The target was the YcgL domain-containing protein COA71_12265 from Gammaproteobacteria, possibly a single domain of it: MKPVLCTIYKGSREDALYLYVAKSNDLSQLPEELMSRMGELKKVMTLILSTDRKLARVKAETVLEEIEKNGYFLQLPPEFDPAVITYGS

The starting design was an 86-residue minibinder: SLDGQTFVRKDLVLRFEMKPVPQYILSKGSKSLTGDVLDKQPDGYIAIAAYDNSGNLAAFLKVKVKGDYLYLYDIDKEKTFVYKRR

A model of the two together, with the target as the first chain:
């Protein structure tokens, strides 16, 4: 299994909207509609994904399939945040 | 390794279980949630993912342990919260 180094970006327009791109990919090739929705991009982390990497909740195979198909994966914000525990309270 | 370590802030309890898969459990009283422990970042923090009840990503955060303290950085809020080793 070949691992993929992904860069995860957040945009300036929406919280919890994350864009995953393989580090080798050129951001200039992404759709204009996507970039307009994101606004200014800020790199927030890197993540190494492969189909054999086991994480409790991250669906690495899904992310990699979308990156291969579309050149990116867009993680949408949750429609409703039911979390009753905050990490800083 | 973070495995088996527990940190406390007020009534929040953060416990790390790195096997069989790297995750954490955050508890407040009788309520709890779990999330993923991800990759160490170039700045020395370890990334973690927070999920809602439906399993969708709600946030990314970062943690760094120094001595008896864990520093949790909320990327969206740009704020640091400090936990102490139990």
């Amino acid at each position: 299994m070949k691992p993929v180094l992904c860069t995860i970006y957040k945009g300036s327009r929406e919280d919890a909207l994350y864009l995953y791109v393989a580090k080798s990919n050129d951001l200039s090739q992404l759709p204009e509609e996507l970039m307009s929705r994101m606004g200014e991009l800020k790199k927030v982390m890197t993540l190494i994904l492969s189909t054999d990497r086991k994480l409790a909740r991250v669906k690495a195979e899904t992310v990699l399939e979308e990156i291969e198909k579309n050149g990116y994966f867009l993680q949408l914000p949750p429609e409703f945040d039911p979390a009753v525990i905050t990490y800083g309270s | 390794s973070l495995d088996g370590q527990t940190f406390v802030r007020k009534d929040l309890v953060l416990r790390f279980e790195m096997k069989p898969v790297p995750q954490y459990i955050l508890s407040k009283g009788s309520k709890s949630l779990t999330g993923d422990v991800l990759d160490k970042q170039p700045d020395g923090y370890i990334a973690i993912a927070a999920y809602d009840n439906s399993g969708n990503l709600a946030a990314f955060l970062k943690v760094k342990v120094k001595g008896d303290y864990l520093y949790l950085y909320d990327i969206d809020k740009e704020k640091t919260f400090v936990y102490k080793r139990r």

The site spanned the target's strands, including Y18, M45 and L47, a loop from R53 to V58, and the C-terminal tail around I85 and Y87. The binder met these mainly with its own strands. All structures and binding outcomes here were computed, not measured. Each design was made from, and compared with, the best one so far, called the baseline.

## Design 1: P22L+Y83L

P22L+Y83L was predicted to diminish binding. Binder Y83, on strand 8, had hydrogen-bonded to the backbone of target Y87, while P22, in a binder loop, only grazed target K54. Neither leucine made a lasting contact. Losing the tyrosine's bond was a plausible cause, but the mutations were not separated.

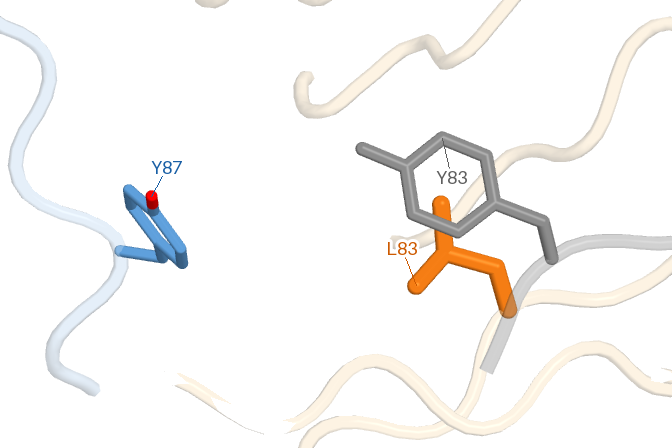
Y83L beside target Y87, with the old side chain gray, the new one orange and the target blue. Throughout, dashed lines are the polar contacts of just the one model drawn; the text follows the consensus of the predictions, so the two can differ.

## Design 2: A50K+L61F

A50K+L61F left predicted binding essentially unchanged, and the starting design remained the baseline. Both binder positions, on strands 5 and 6, lay against target Y87 before and after, so the added bulk brought no evident benefit.

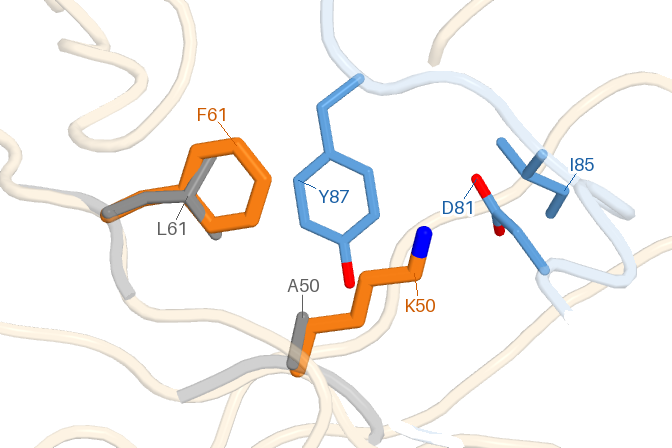
A50K+L61F with target D81, I85 and Y87.

## Design 3: L38D+L57Y

L38D+L57Y was predicted to diminish binding greatly. Binder L38, on strand 4, had rested against target L47 and L55, and binder loop residue L57 against target Y18 and Q75. The mutant could not be placed reliably, leaving its contacts unknown. Burying a charge between leucines would be costly, though the larger tyrosine may also have mattered.

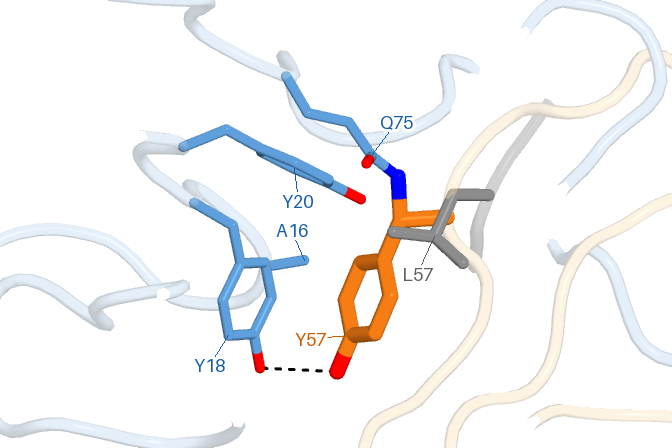
L57Y with target A16, Y18, Y20 and Q75.

## Design 4: L33N+L61A

L33N+L61A was predicted to boost binding and became the baseline. On binder strand 4, N33 kept the leucine's contact with target I85 and added hydrogen bonds to the backbone of target A83 and I85. An amide suits such exposed backbone. Binder A61 still touched target Y87, perhaps leaving the ring more room. Either mutation could have supplied the gain.

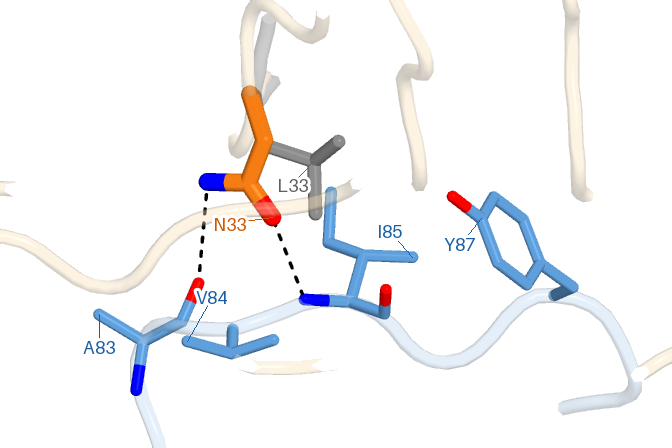
L33N with target A83, V84, I85 and Y87.

## Design 5: L12A+L57I

With L12A+L57I, predicted binding diminished. Binder L12, on strand 2, had reached target G88 and S89, whereas the shorter alanine held neither. Binder I57 kept the contacts with target Y18 and Q75. A looser hold on the tail was one explanation, and isoleucine's different branching another.

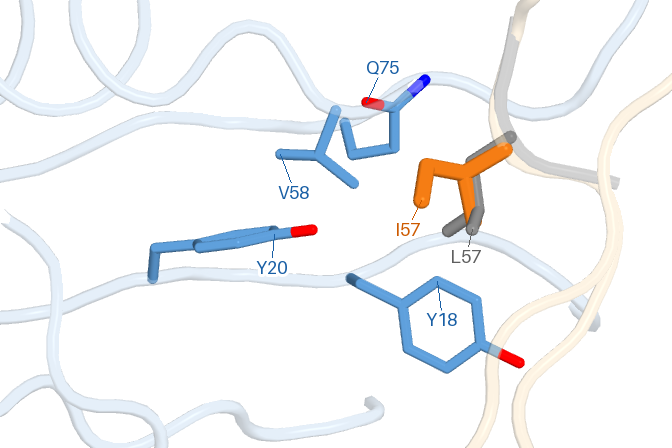
L57I with target Y18, Y20, V58 and Q75.

## Design 6: D39L+K62N

D39L+K62N was predicted to diminish binding. On binder strand 4, D39 had formed a salt bridge with target R53 and a hydrogen bond to the backbone of target I48. Leucine lay against target T46, L47 and I48 but replaced neither polar link. Binder N62, on strand 6, gained a hydrogen bond to the backbone of target V44, apparently too little to compensate.

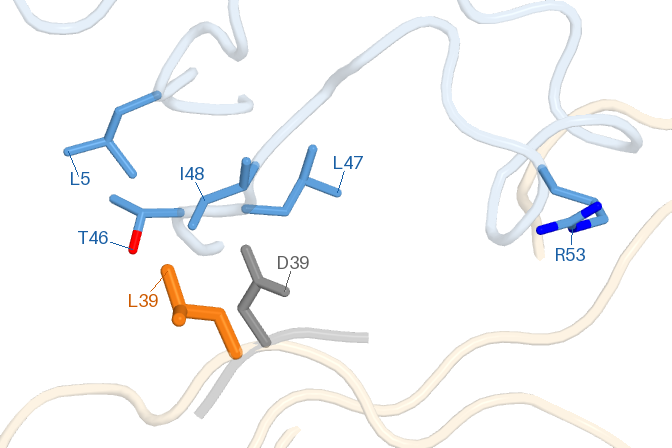
D39L with target L5, T46, L47, I48 and R53.

## Design 7: Y24V

The single mutation Y24V diminished predicted binding. Binder Y24, on strand 3, had both pressed against target Y87 and hydrogen-bonded to it. Valine made no persistent contact, probably because it was too short and had no polar group to offer.

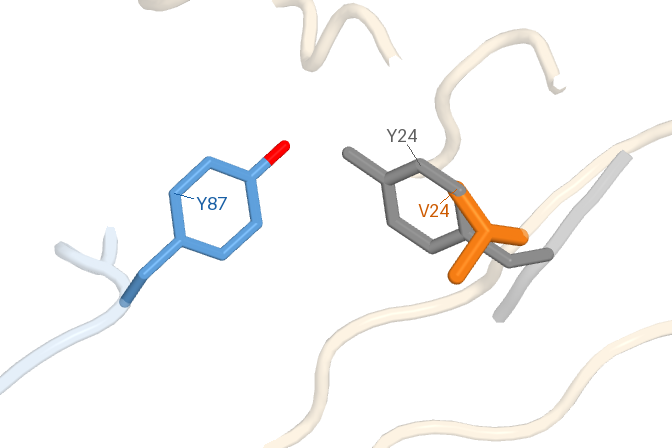
Y24V beside target Y87.

## Design 8: A58L

A58L made little difference to predicted binding and was not kept. On binder strand 6, leucine settled against target P78 and V84, which alanine had only brushed. Hydrogen bonds elsewhere disappeared, including that from binder N33 to target A83, possibly offsetting the new packing.

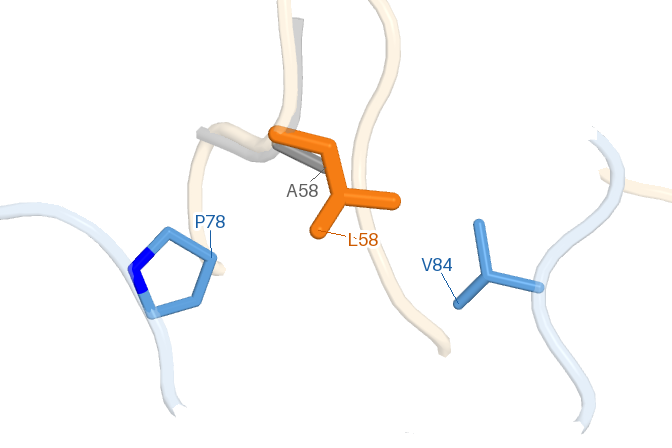
A58L with target P78 and V84.

## Design 9: N33M+A61V

N33M+A61V was predicted to diminish binding sharply. Binder M33 touched target V84, I85 and Y87 but gave up the asparagine's hydrogen bonds, while binder V61 stayed against target Y87. Nonpolar contact may have been a poor substitute for those bonds, or the beta-branched valine may have fitted awkwardly.

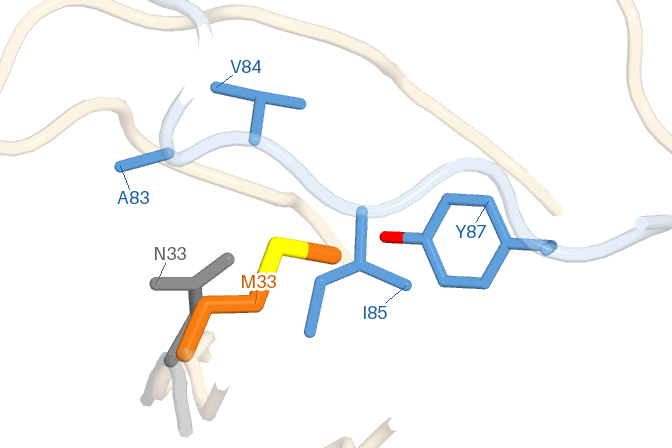
N33M with target A83, V84, I85 and Y87.

## Design 10: T34S+L38H

For T34S+L38H, both on binder strand 4, predicted binding was greatly diminished. Binder S34 lost the backbone hydrogen bond that threonine had made with target R57. Binder H38 kept target L47 but no longer met L55. Both positions thus lost contact with the same target loop, and this design alone could not divide the blame.

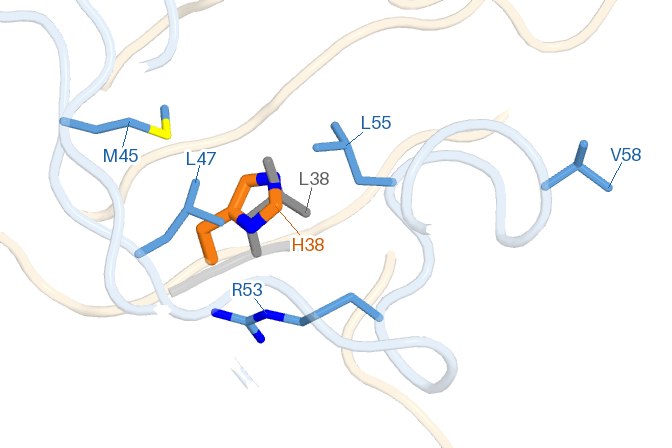
L38H with target M45, L47, R53, L55 and V58.

## Design 11: L72F

L72F was predicted to diminish binding. On binder strand 7, both side chains touched target Y87, so the direct contacts did not explain the result. Binder L12 and K28 both lost target S89, suggesting that the larger ring had shifted the tail.

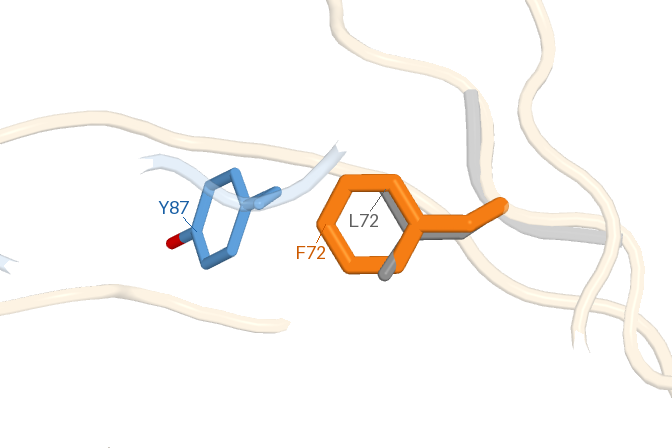
L72F beside target Y87.

## Design 12: Q23E+E78Y

After Q23E+E78Y, predicted binding was about the same, and the baseline stood. On binder strand 3, position 23 exchanged contact with target A56 for a salt bridge with target R57. On strand 8, position 78 exchanged a salt bridge with target K10 for packing against it. The gained and lost charge pairs may have cancelled.

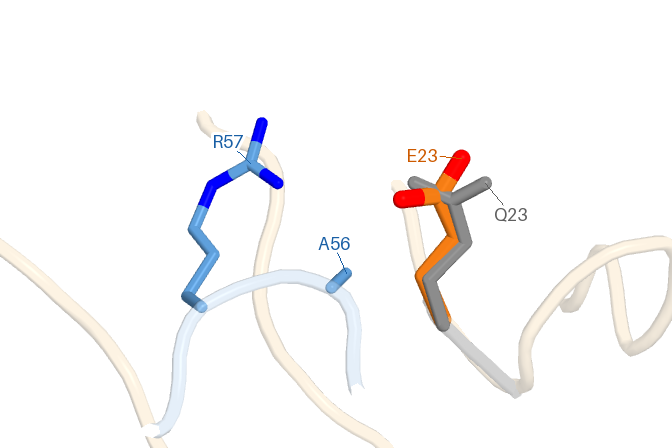
Q23E with target A56 and R57.

## Design 13: L38H

L38H alone was predicted to diminish binding greatly, so a large loss did not require T34S. Histidine again touched target L47 but not L55, and binder V21 and Q23 lost their contacts with target A56. A flat, polar ring probably matched this nonpolar patch poorly, loosening the adjoining loop.

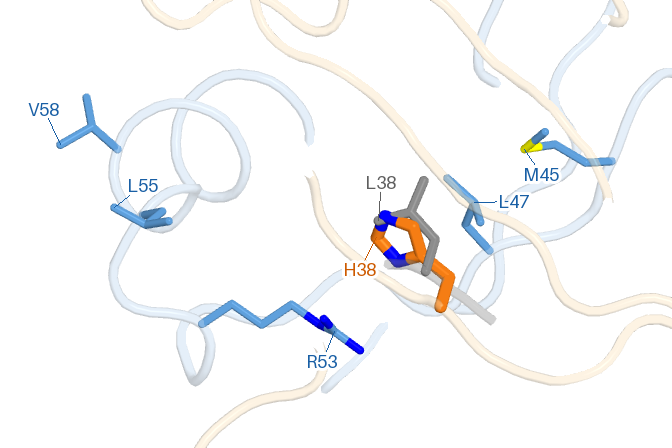
L38H among target M45, L47, R53, L55 and V58.

## Design 14: S32W

S32W had no clear effect on predicted binding and was not carried forward. Like serine, tryptophan at this position on binder strand 4 only skimmed target I85. Its large ring presumably lay mostly outside the interface.

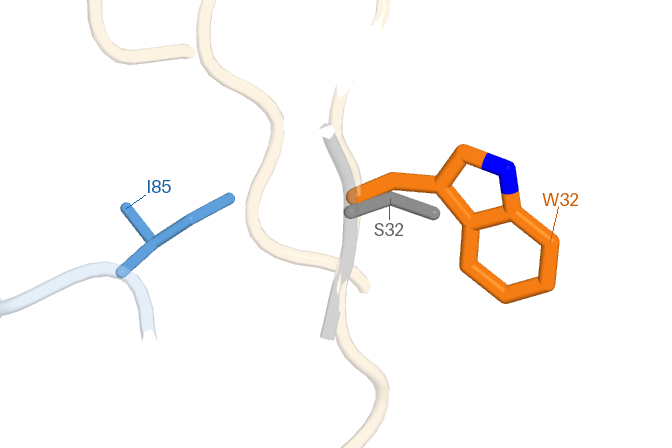
S32W beside target I85.

## Design 15: A59M+I75M

A59M+I75M was predicted to diminish binding severely. On binder strand 6, M59 pressed against target T86 and Y87, where alanine had scarcely reached Y87. Binder loop residue M75 kept isoleucine's contacts with target K10 and V44, but neighbouring binder D76 lost its salt bridge with target K10. Either crowding of the tail or a disturbed binder loop could have been responsible.

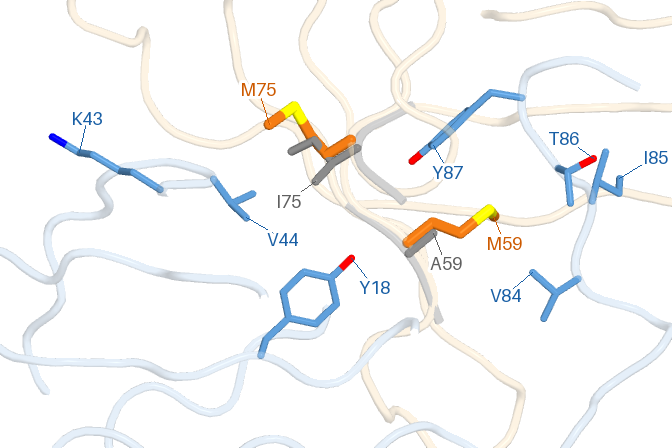
A59M+I75M with target Y18, V44, T86, Y87 and nearby residues.

## Design 16: L38F

L38F diminished predicted binding, though less than histidine had. Binder F38 met target M45 and L47 instead of L47 and L55. Since both rings missed target L55, leucine's shape appeared to matter as well as its nonpolar character.

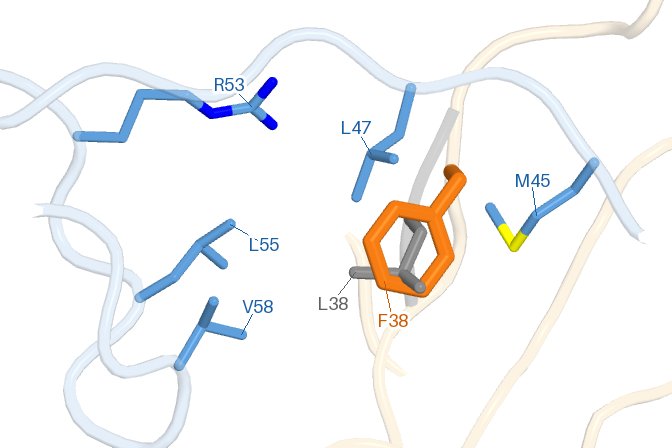
L38F with target M45, L47, R53, L55 and V58.

## Design 17: Y73F

Y73F left predicted binding much as it was, and the baseline stayed. Binder Y73, on strand 7, had made only glancing contact with target K42, and phenylalanine had no stable partner. The hydroxyl seemed to contribute little.

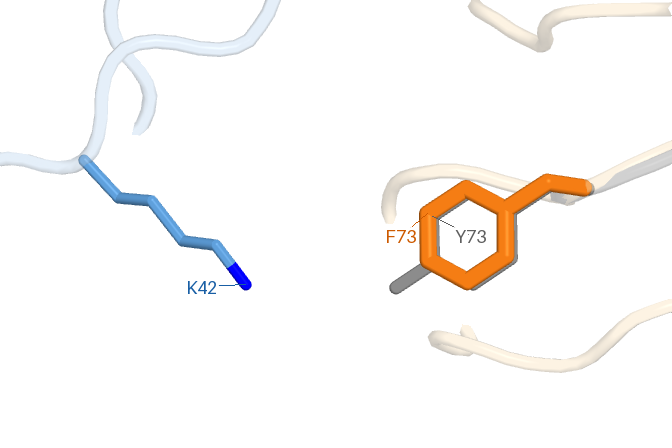
Y73F beside target K42.

## Design 18: Y24H

Y24H was predicted to boost binding and became the baseline. Unlike valine, histidine preserved both the packing and the hydrogen bond with target Y87. That target residue also gained a backbone hydrogen bond with binder A49 and contact with binder A59. The smaller polar ring may have let it settle more closely, outweighing contacts lost with target A56, P82 and S89.

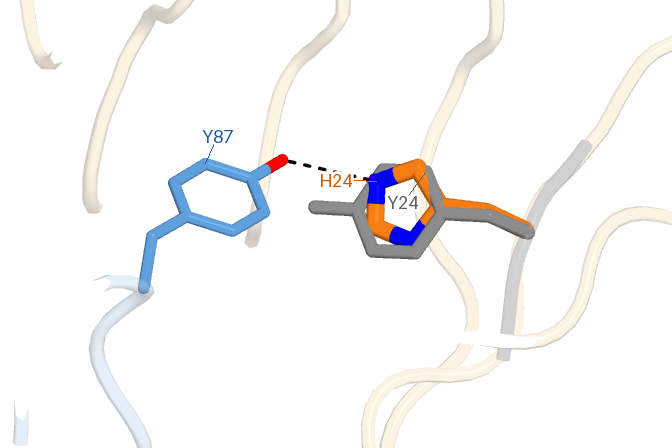
Y24H beside target Y87.

## The final design

The best design carried Y24H+L33N+L61A: SLDGQTFVRKDLVLRFEMKPVPQHILSKGSKSNTGDVLDKQPDGYIAIAAYDNSGNLAAFAKVKVKGDYLYLYDIDKEKTFVYKRR

Together, these mutations were predicted to boost binding greatly over the start, and the interface was modelled with confidence.

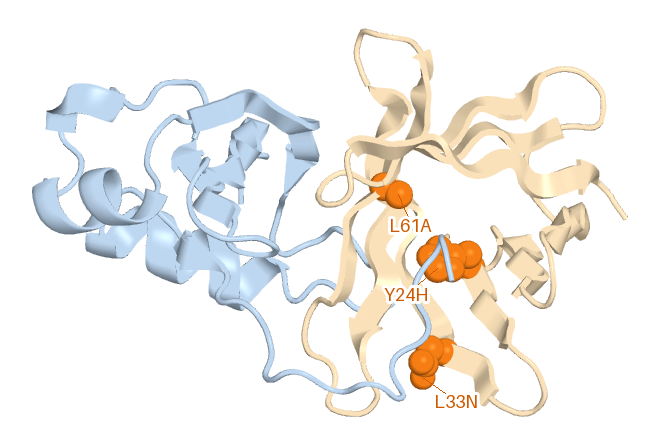
The whole final complex, with the target pale blue, the binder pale orange and the side chains that differ from the start as orange spheres.

The predictions favored a close but uncrowded seat for target Y87. On the binder, that meant a compact hydrogen-bonding ring at 24 and leucine rather than phenylalanine at 72. Paired mutations gave weaker support for alanines at 59 and 61, leucine at 12, tyrosine at 83 and asparagine at 33, although N33 held no steady contact in the final model.

Elsewhere, the predictions most clearly favored leucine at binder 38, bridging target L47 and L55, and probably aspartate at 39, paired with target R53. Binder D36 bonded to the backbone of the same target loop, F60 covered target I8, Y18 and M45, and D76 paired with target K10, though these three were never varied. The changes to avoid were rings or, probably, charge at binder 38, and nonpolar replacements for side chains that hydrogen-bonded to the target. Extra bulk at the margins, at binder 32 or 58, brought no predicted gain.